The starting design is an antibody Fv modelled against a TfoX/Sxy family protein from Algiphilus sp. Its structures and the verdicts on its mutants come from computation, with no affinity measured.

Target: MNADLQFAQLVADQLSEWAPIRPRRMFGGVGLFREGRMFALVYDGALYFKCNAQNAAAFDAVQAPAFCYHRQGRTIALSYRQAPEAAIDDADDLRGWADHAWRAALSKSHDTN

Starting design: VH: QVQLVQSGAEVKKPGSSVKVSCKASGGIIYNHIISWVRQAPGQGLEWMGWIFLDIEMINYAQKFQGRVIITADESSNTAYMELNSLKSEDTAVYYCAKLAGDSSNGVEDYNNIAMDIWGQGTMVTVSS VL: DIVLTQTPLSLPVSLGDQASISCRSSQSLLDEDGNNYLHWYLQKPGQSPKLLIYKASNRASGVPDRFSGSGSGTDFTLKISRVEAEDLGVYFCSQSTDDTPTTFGAGTKLELK

Computed backbone of the complex, before any changes:
Amino acid sequence: MNADLQFAQLVADQLSEWAPIRPRRMFGGVGLFREGRMFALVYDGALYFKCNAQNAAAFDAVQAPAFCYHRQGRTIALSYRQAPEAAIDDADDLRGWADHAWRAALSKSHDTN
Amino acid sequence: QVQLVQSGAEVKKPGSSVKVSCKASGGIIYNHIISWVRQAPGQGLEWMGWIFLDIEMINYAQKFQGRVIITADESSNTAYMELNSLKSEDTAVYYCAKLAGDSSNGVEDYNNIAMDIWGQGTMVTVSS
Amino acid sequence: DIVLTQTPLSLPVSLGDQASISCRSSQSLLDEDGNNYLHWYLQKPGQSPKLLIYKASNRASGVPDRFSGSGSGTDFTLKISRVEAEDLGVYFCSQSTDDTPTTFGAGTKLELK
Repeated sequence: MNADLQFAQLVADQLSEWAPIRPRRMFGGVGLFREGRMFALVYDGALYFKCNAQNAAAFDAVQAPAFCYHRQGRTIALSYRQAPEAAIDDADDLRGWADHAWRAALSKSHDTN
Repeated sequence: QVQLVQSGAEVKKPGSSVKVSCKASGGIIYNHIISWVRQAPGQGLEWMGWIFLDIEMINYAQKFQGRVIITADESSNTAYMELNSLKSEDTAVYYCAKLAGDSSNGVEDYNNIAMDIWGQGTMVTVSS
Repeated sequence: DIVLTQTPLSLPVSLGDQASISCRSSQSLLDEDGNNYLHWYLQKPGQSPKLLIYKASNRASGVPDRFSGSGSGTDFTLKISRVEAEDLGVYFCSQSTDDTPTTFGAGTKLELK
């Protein structure tokens, strides 16, 4: 089993009391979906949560890097920020980060042009 | 069943731009990958790029980089492909197509998947 | 880019014949999950392409069992056990490996003798 898929399953299992989470393989990583909307992703061993104006300050406080992908000589940053290491170790903390990411995912449809 | 319906045929002059629409029905465009493929008269298929609106990921074929803009609008359930600086060799039928999810191991897989639903195609003719 | 080479480019047949179309890839399409990401499409005259076979050997919904796909790695074959009139058209192979742009073979025109 792919290491990112194993990690994504672990995260989904830890969030099971919060919501049913469905991992989906995509683009070299694993997306985490609630109710058909992606709110988190796992790539190259790191967990990233969806970010917007409402939760950006929490990520900025820990200097969390944005998820970036490289295509045809360009770097494109997605609206996903790396989870703090401590969040992965505590299910209640993880749920808090996931809930804010979920709220960000719900508002994302208004920002697309 | 998802269906993709494209905008009508267009005749354009060299140097102008075209924007083709691809409206989905029977499904939500937001959480599907929409790919764009063209076919010049009597020629094969040429991939142009795709969009996955859910994660705001867009990928362009290198040949079209700088000339193609692929977008989507969740509220109208429509994807768009705009091709700028048109040349006569851009005369082609332009297709949108939806990529299928695959759950062969119990986990849906949006990598490495086929185009299972195609739009009807939009003829774009570029002539002076 | 991965180059797909189809042979033959034109395949004249009589109705009821068996037909066989080859697609050769410049790189292996076999993924670490054991799947070959090679697909087959039929484009009938005046129509959009239609998916026939995905991941080398899986028939898409509604595709008759006279169509079969086989092969692995770099060499793939589409077979039609008994050609019918509705099978006439151009057959394309396509690949969708993770790290490269989607590419298509040049097509094989299946036509009456």

Heavy- and light-chain residues carry the prefixes H: and L:, and target residues carry none. Numbering is sequential along each chain.

The heavy chain makes most of the contacts. CDR-H3 runs along the target's R24 to F27, with H:E108 and H:D109 forming salt bridges to R24 and R25, respectively. H:I33, H:W50, H:F52, H:I55 and H:M57 gather around F27. H:Y30 and the framework residue H:E74 meet R37, while H:N59 rests against R71. The light chain reaches R25 and G28.

## L:D31E

With L:D31E, the predicted interaction is essentially undisturbed. The CDR-L1 aspartate forms a salt bridge with R25, whereas the longer glutamate finds no lasting partner. Elsewhere, H:N31 gains a hydrogen bond to the G36 backbone and H:D54 settles against M38. The bridge may be dispensable, or these gains may offset its loss. The starting design remains the current lead.

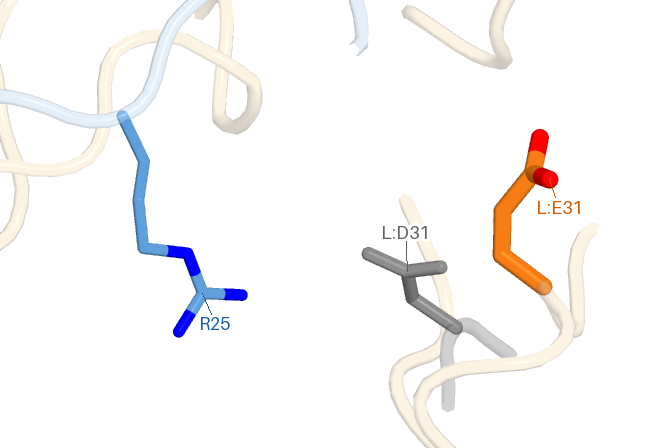
L:D31E beside R25, with the old side chain in gray, the new one in orange and the target in blue. Only one of the repeated predictions is pictured each time, with dashes for its possible hydrogen bonds; the text goes by what most predictions agree on, which may be fewer bonds.

## H:N31G

Mutant H:N31G preserves predicted target binding. The CDR-H1 asparagine only grazes G36, and glycine brushes R24, F33 and G36, while H:I55 picks up L78. The side chain seems to contribute little in this pose, and the replacement is not kept.

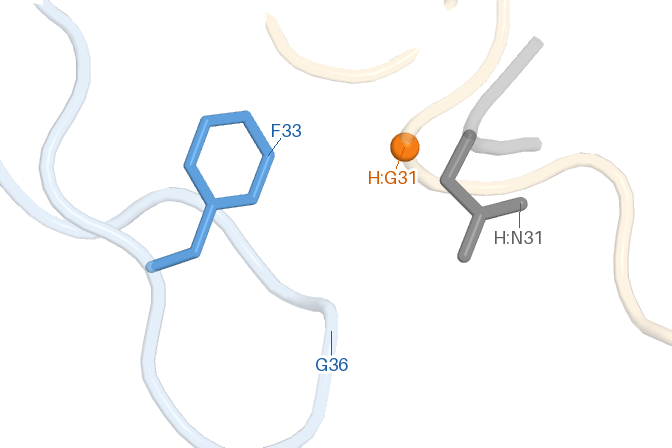
H:N31G with the target's F33 and G36.

## L:D99S

Once L:D99S is made, the modelled interaction stays about level with the current lead. The CDR-L3 aspartate is at the edge of R71's reach and serine makes no stable contact, so there is probably little to lose. The H:N31 bond to G36 and the H:D54 contact with M38 appear again. The current lead stands.

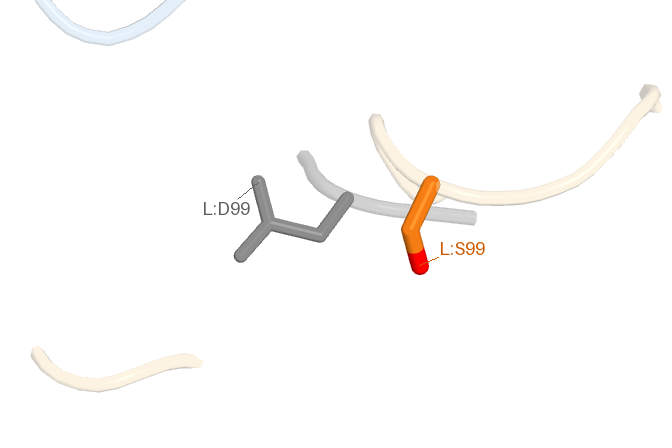
L:D99S, with no target residue near enough to draw.

## H:I28T

Due to H:I28T, the predicted interaction is reinforced. Neither residue at this CDR-H1 position holds a contact with the target, so the effect is presumably indirect. Nearby, the H:N31 backbone gains a hydrogen bond to R24. The G36 and M38 contacts also return, but they accompany neutral mutants too and are unlikely to be the whole explanation. This mutant becomes the current lead.

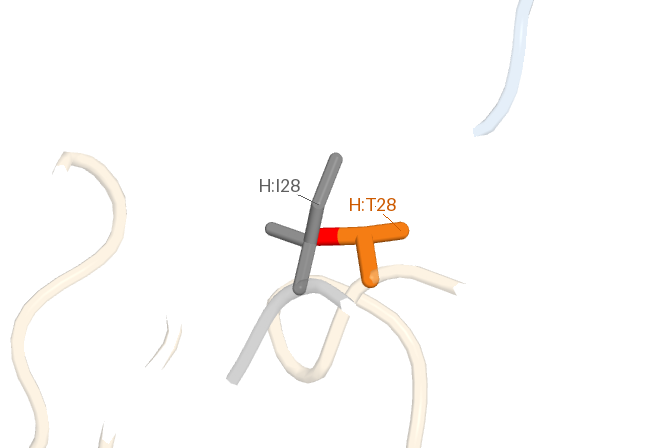
H:I28T, too far from the target for any of its residues to appear.

## H:D109N

Mutant H:D109N shows greatly diminished binding in the prediction. The CDR-H3 aspartate lies against R25 and forms a salt bridge with it. Asparagine has nearly the same shape without the charge, which suggests that the charge is what matters. The mutant cannot be placed reliably on the target, so its contacts are unknown. H:D109 stays.

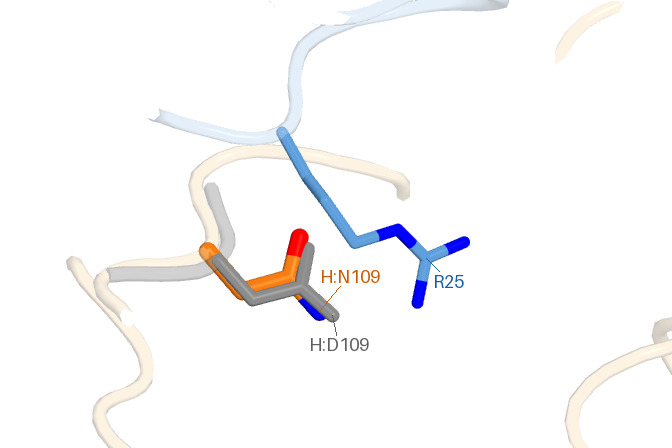
H:D109N and the target's R25.

## H:Y30D

Once H:Y30D is made, the computed interaction is undermined. The CDR-H1 tyrosine leans on R37 and hydrogen-bonds to it. Aspartate, despite its complementary charge, keeps no contact, perhaps because it is too short. H:N31 also loses its bond to R24, and H:F52 and H:D54 come away from F33 and M38. The replacement is dropped.

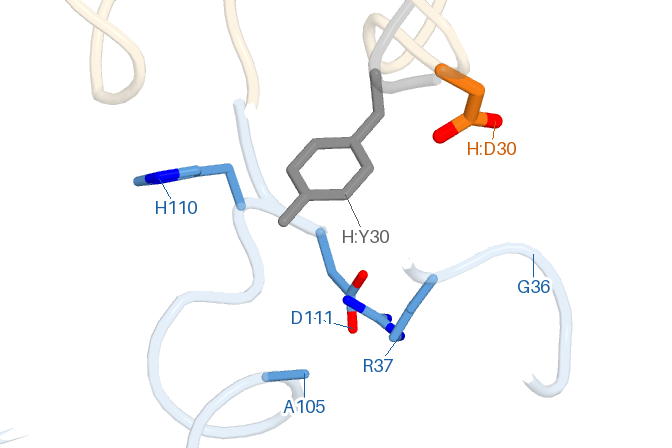
H:Y30D among target residues including G36, R37 and A105.

## L:E32D

Due to L:E32D, the predicted interaction is weakened. The CDR-L1 glutamate has no regular partner on the target, and the shorter aspartate merely skims M1 and N2 at its N-terminus. These contacts do not explain the decline. The current lead keeps glutamate.

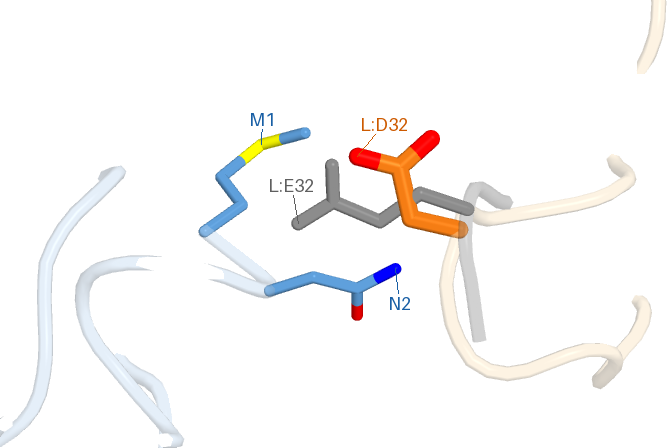
L:E32D near the target's M1 and N2, with the old binder laid onto the new pose.

## H:N59E

Mutant H:N59E has enhanced predicted binding. In the current lead, this CDR-H2 asparagine touches R71 and hydrogen-bonds to it. Glutamate forms a salt bridge there instead, keeps the packing, and adds both packing and a hydrogen bond with Q72. Giving an already adjacent arginine an acidic partner is the likely benefit. The replacement joins H:I28T in the current lead.

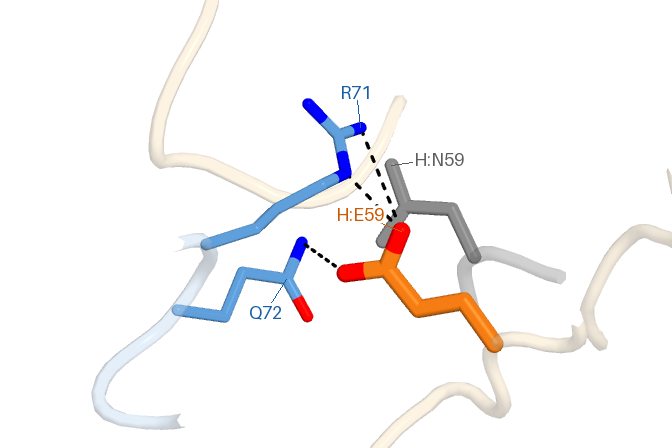
H:N59E with the target's R71 and Q72.

## H:G101L

Once H:G101L is made, the modelled interaction is strengthened. Glycine offers the target nothing at this CDR-H3 position, while leucine lies against R24, plausibly using the nonpolar stretch of the arginine side chain. H:Y110 also gains contact with F33. Together these seem to outweigh the loss of H:I55's contact with Y80 and H:N111's hydrogen bond to the G28 backbone. H:G101L is carried forward.

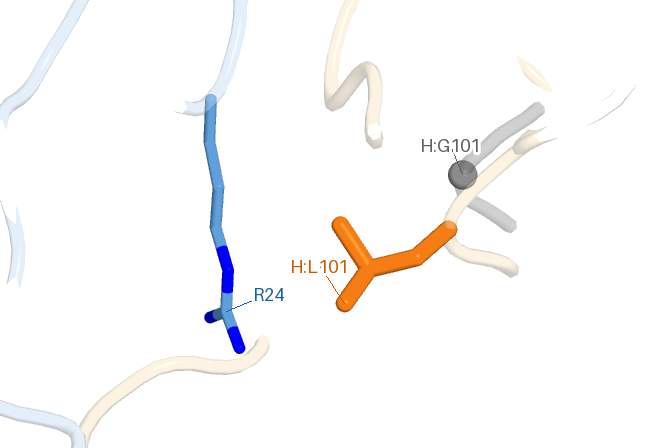
H:G101L next to the target's R24.

## H:Y30Q

Due to H:Y30Q, the computed interaction is undermined. Glutamate's neutral counterpart, glutamine, hydrogen-bonds to the G36 backbone but gives up the tyrosine's packing against R37, and H:I55 loses L78. Taken with H:Y30D, this suggests that a broad ring suits R37 better than a smaller polar group does. Tyrosine is retained.

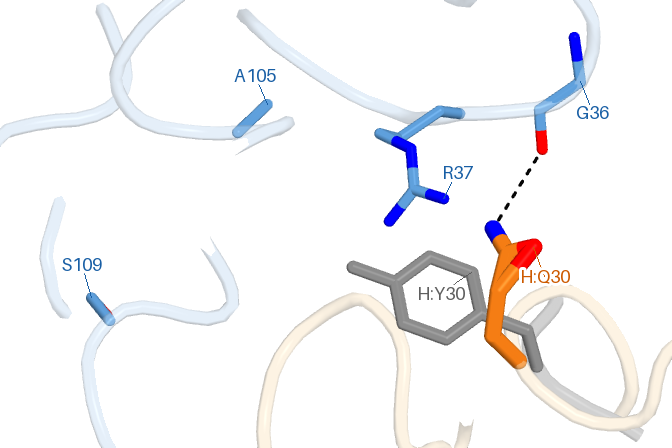
H:Y30Q with the target's G36, R37, A105 and S109.

## H:D54Y

Mutant H:D54Y has sharply diminished predicted binding. Both aspartate and tyrosine at this CDR-H2 position sit against M38 and hydrogen-bond to its backbone, so the contacts leave the drop unexplained. The ring's bulk or the missing charge could be responsible. The current lead is unchanged.

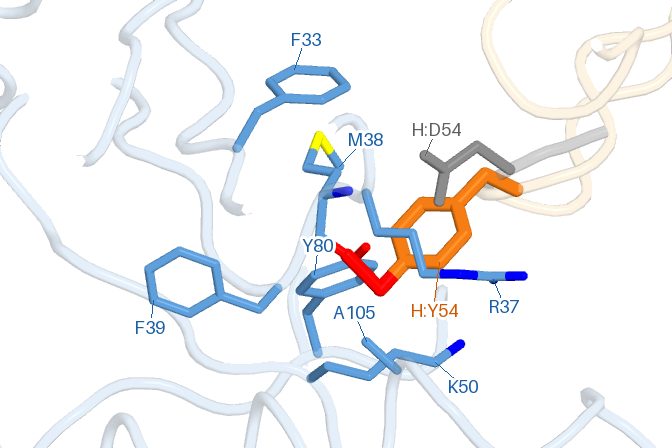
H:D54Y among target residues including F33, R37, M38 and K50.

## L:D98S

Once L:D98S is made, the predicted interaction is preserved much as in the current lead. There, the CDR-L3 aspartate has only a glancing contact with R71, while the serine hydrogen-bonds to R71 through its own backbone. Exchanging a loosely placed charge for that bond appears to be an even trade, and it is not adopted.

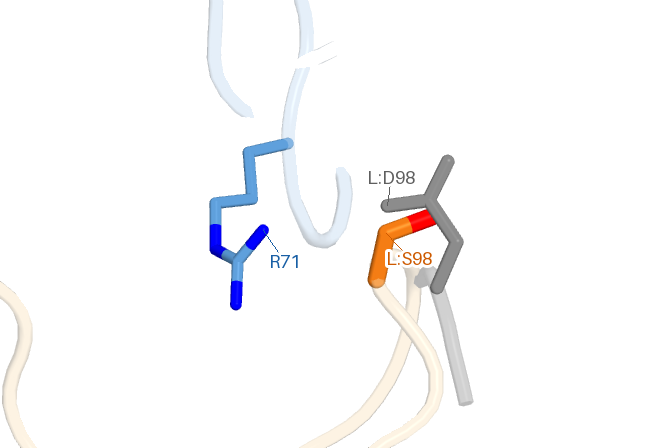
L:D98S and the target's R71.

## H:N112R

Due to H:N112R, the modelled interaction is weakened. The CDR-H3 asparagine has no persistent target contact, and arginine brings a positive charge close to R25. Repulsion is the probable cost, and the return of H:I55's contact with Y80 does not make up for it. Asparagine stays.

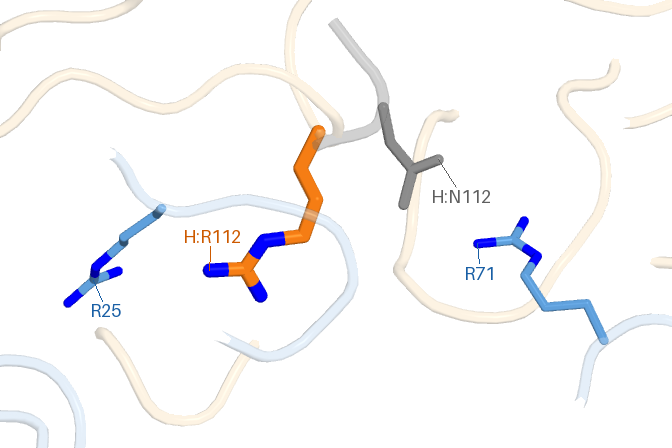
H:N112R with the target's R25 and R71.

## H:D54E

Mutant H:D54E is predicted to bind far more weakly. Glutamate keeps the aspartate's charge, its packing against M38 and its bond to the M38 backbone, and it even adds contacts with F33 and R37. The contacts therefore do not account for the loss. Since tyrosine also fares badly, the simplest inference is that this site tolerates little extra size, whatever the charge. The replacement is discarded.

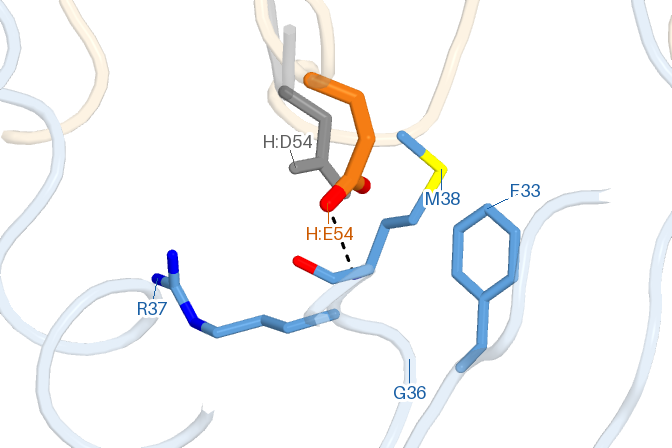
H:D54E with the target's F33, G36, R37 and M38.

## The resulting design

The best design overall is H:I28T/H:N59E/H:G101L. It is predicted to be far better than the start, and its interface is modelled with confidence.

Final design: VH: QVQLVQSGAEVKKPGSSVKVSCKASGGTIYNHIISWVRQAPGQGLEWMGWIFLDIEMIEYAQKFQGRVIITADESSNTAYMELNSLKSEDTAVYYCAKLALDSSNGVEDYNNIAMDIWGQGTMVTVSS VL: DIVLTQTPLSLPVSLGDQASISCRSSQSLLDEDGNNYLHWYLQKPGQSPKLLIYKASNRASGVPDRFSGSGSGTDFTLKISRVEAEDLGVYFCSQSTDDTPTTFGAGTKLELK

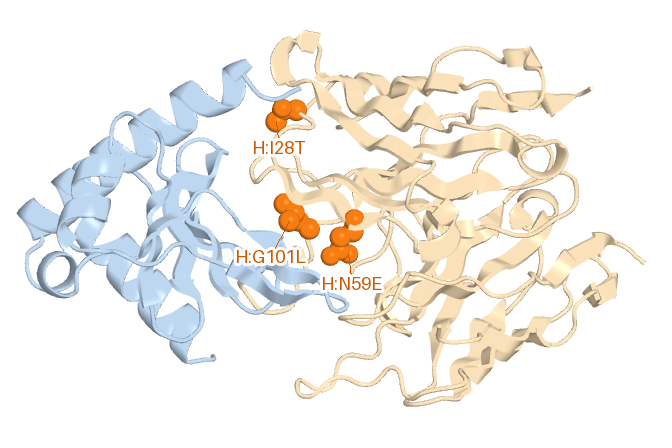
The whole final complex, with the target in pale blue, the binder in pale orange and the side chains of H:I28T/H:N59E/H:G101L as orange spheres.

## What the target wants

The predictions favor well-placed acids facing the target's arginines: H:D109 at R25, H:E108 at R22 and R24, H:E59 at R71, and H:E74 at R37. Of these, H:D109 and H:E59 are supported directly by mutants. The arginines also appear to reward packing, from a leucine at H:101 against R24 and a tyrosine at H:30 against R37. Threonine is favored over isoleucine at H:28, apparently indirectly.

The modelled interface also rests on features that no mutant tests. H:I33, H:W50, H:F52, H:I55 and H:M57 provide nonpolar and aromatic side chains around F27, while H:E108 and H:Y110 pair backbone to backbone with R25.

The predictions argue against neutralizing H:D109, enlarging H:D54, swapping H:Y30 for a smaller polar residue, or placing a positive charge near R25 at H:112. The light-chain replacements tried bring no gain, and shortening L:E32 costs predicted binding for no evident reason. Neither a conserved charge nor extra contacts guarantee a better prediction, as H:D54E shows.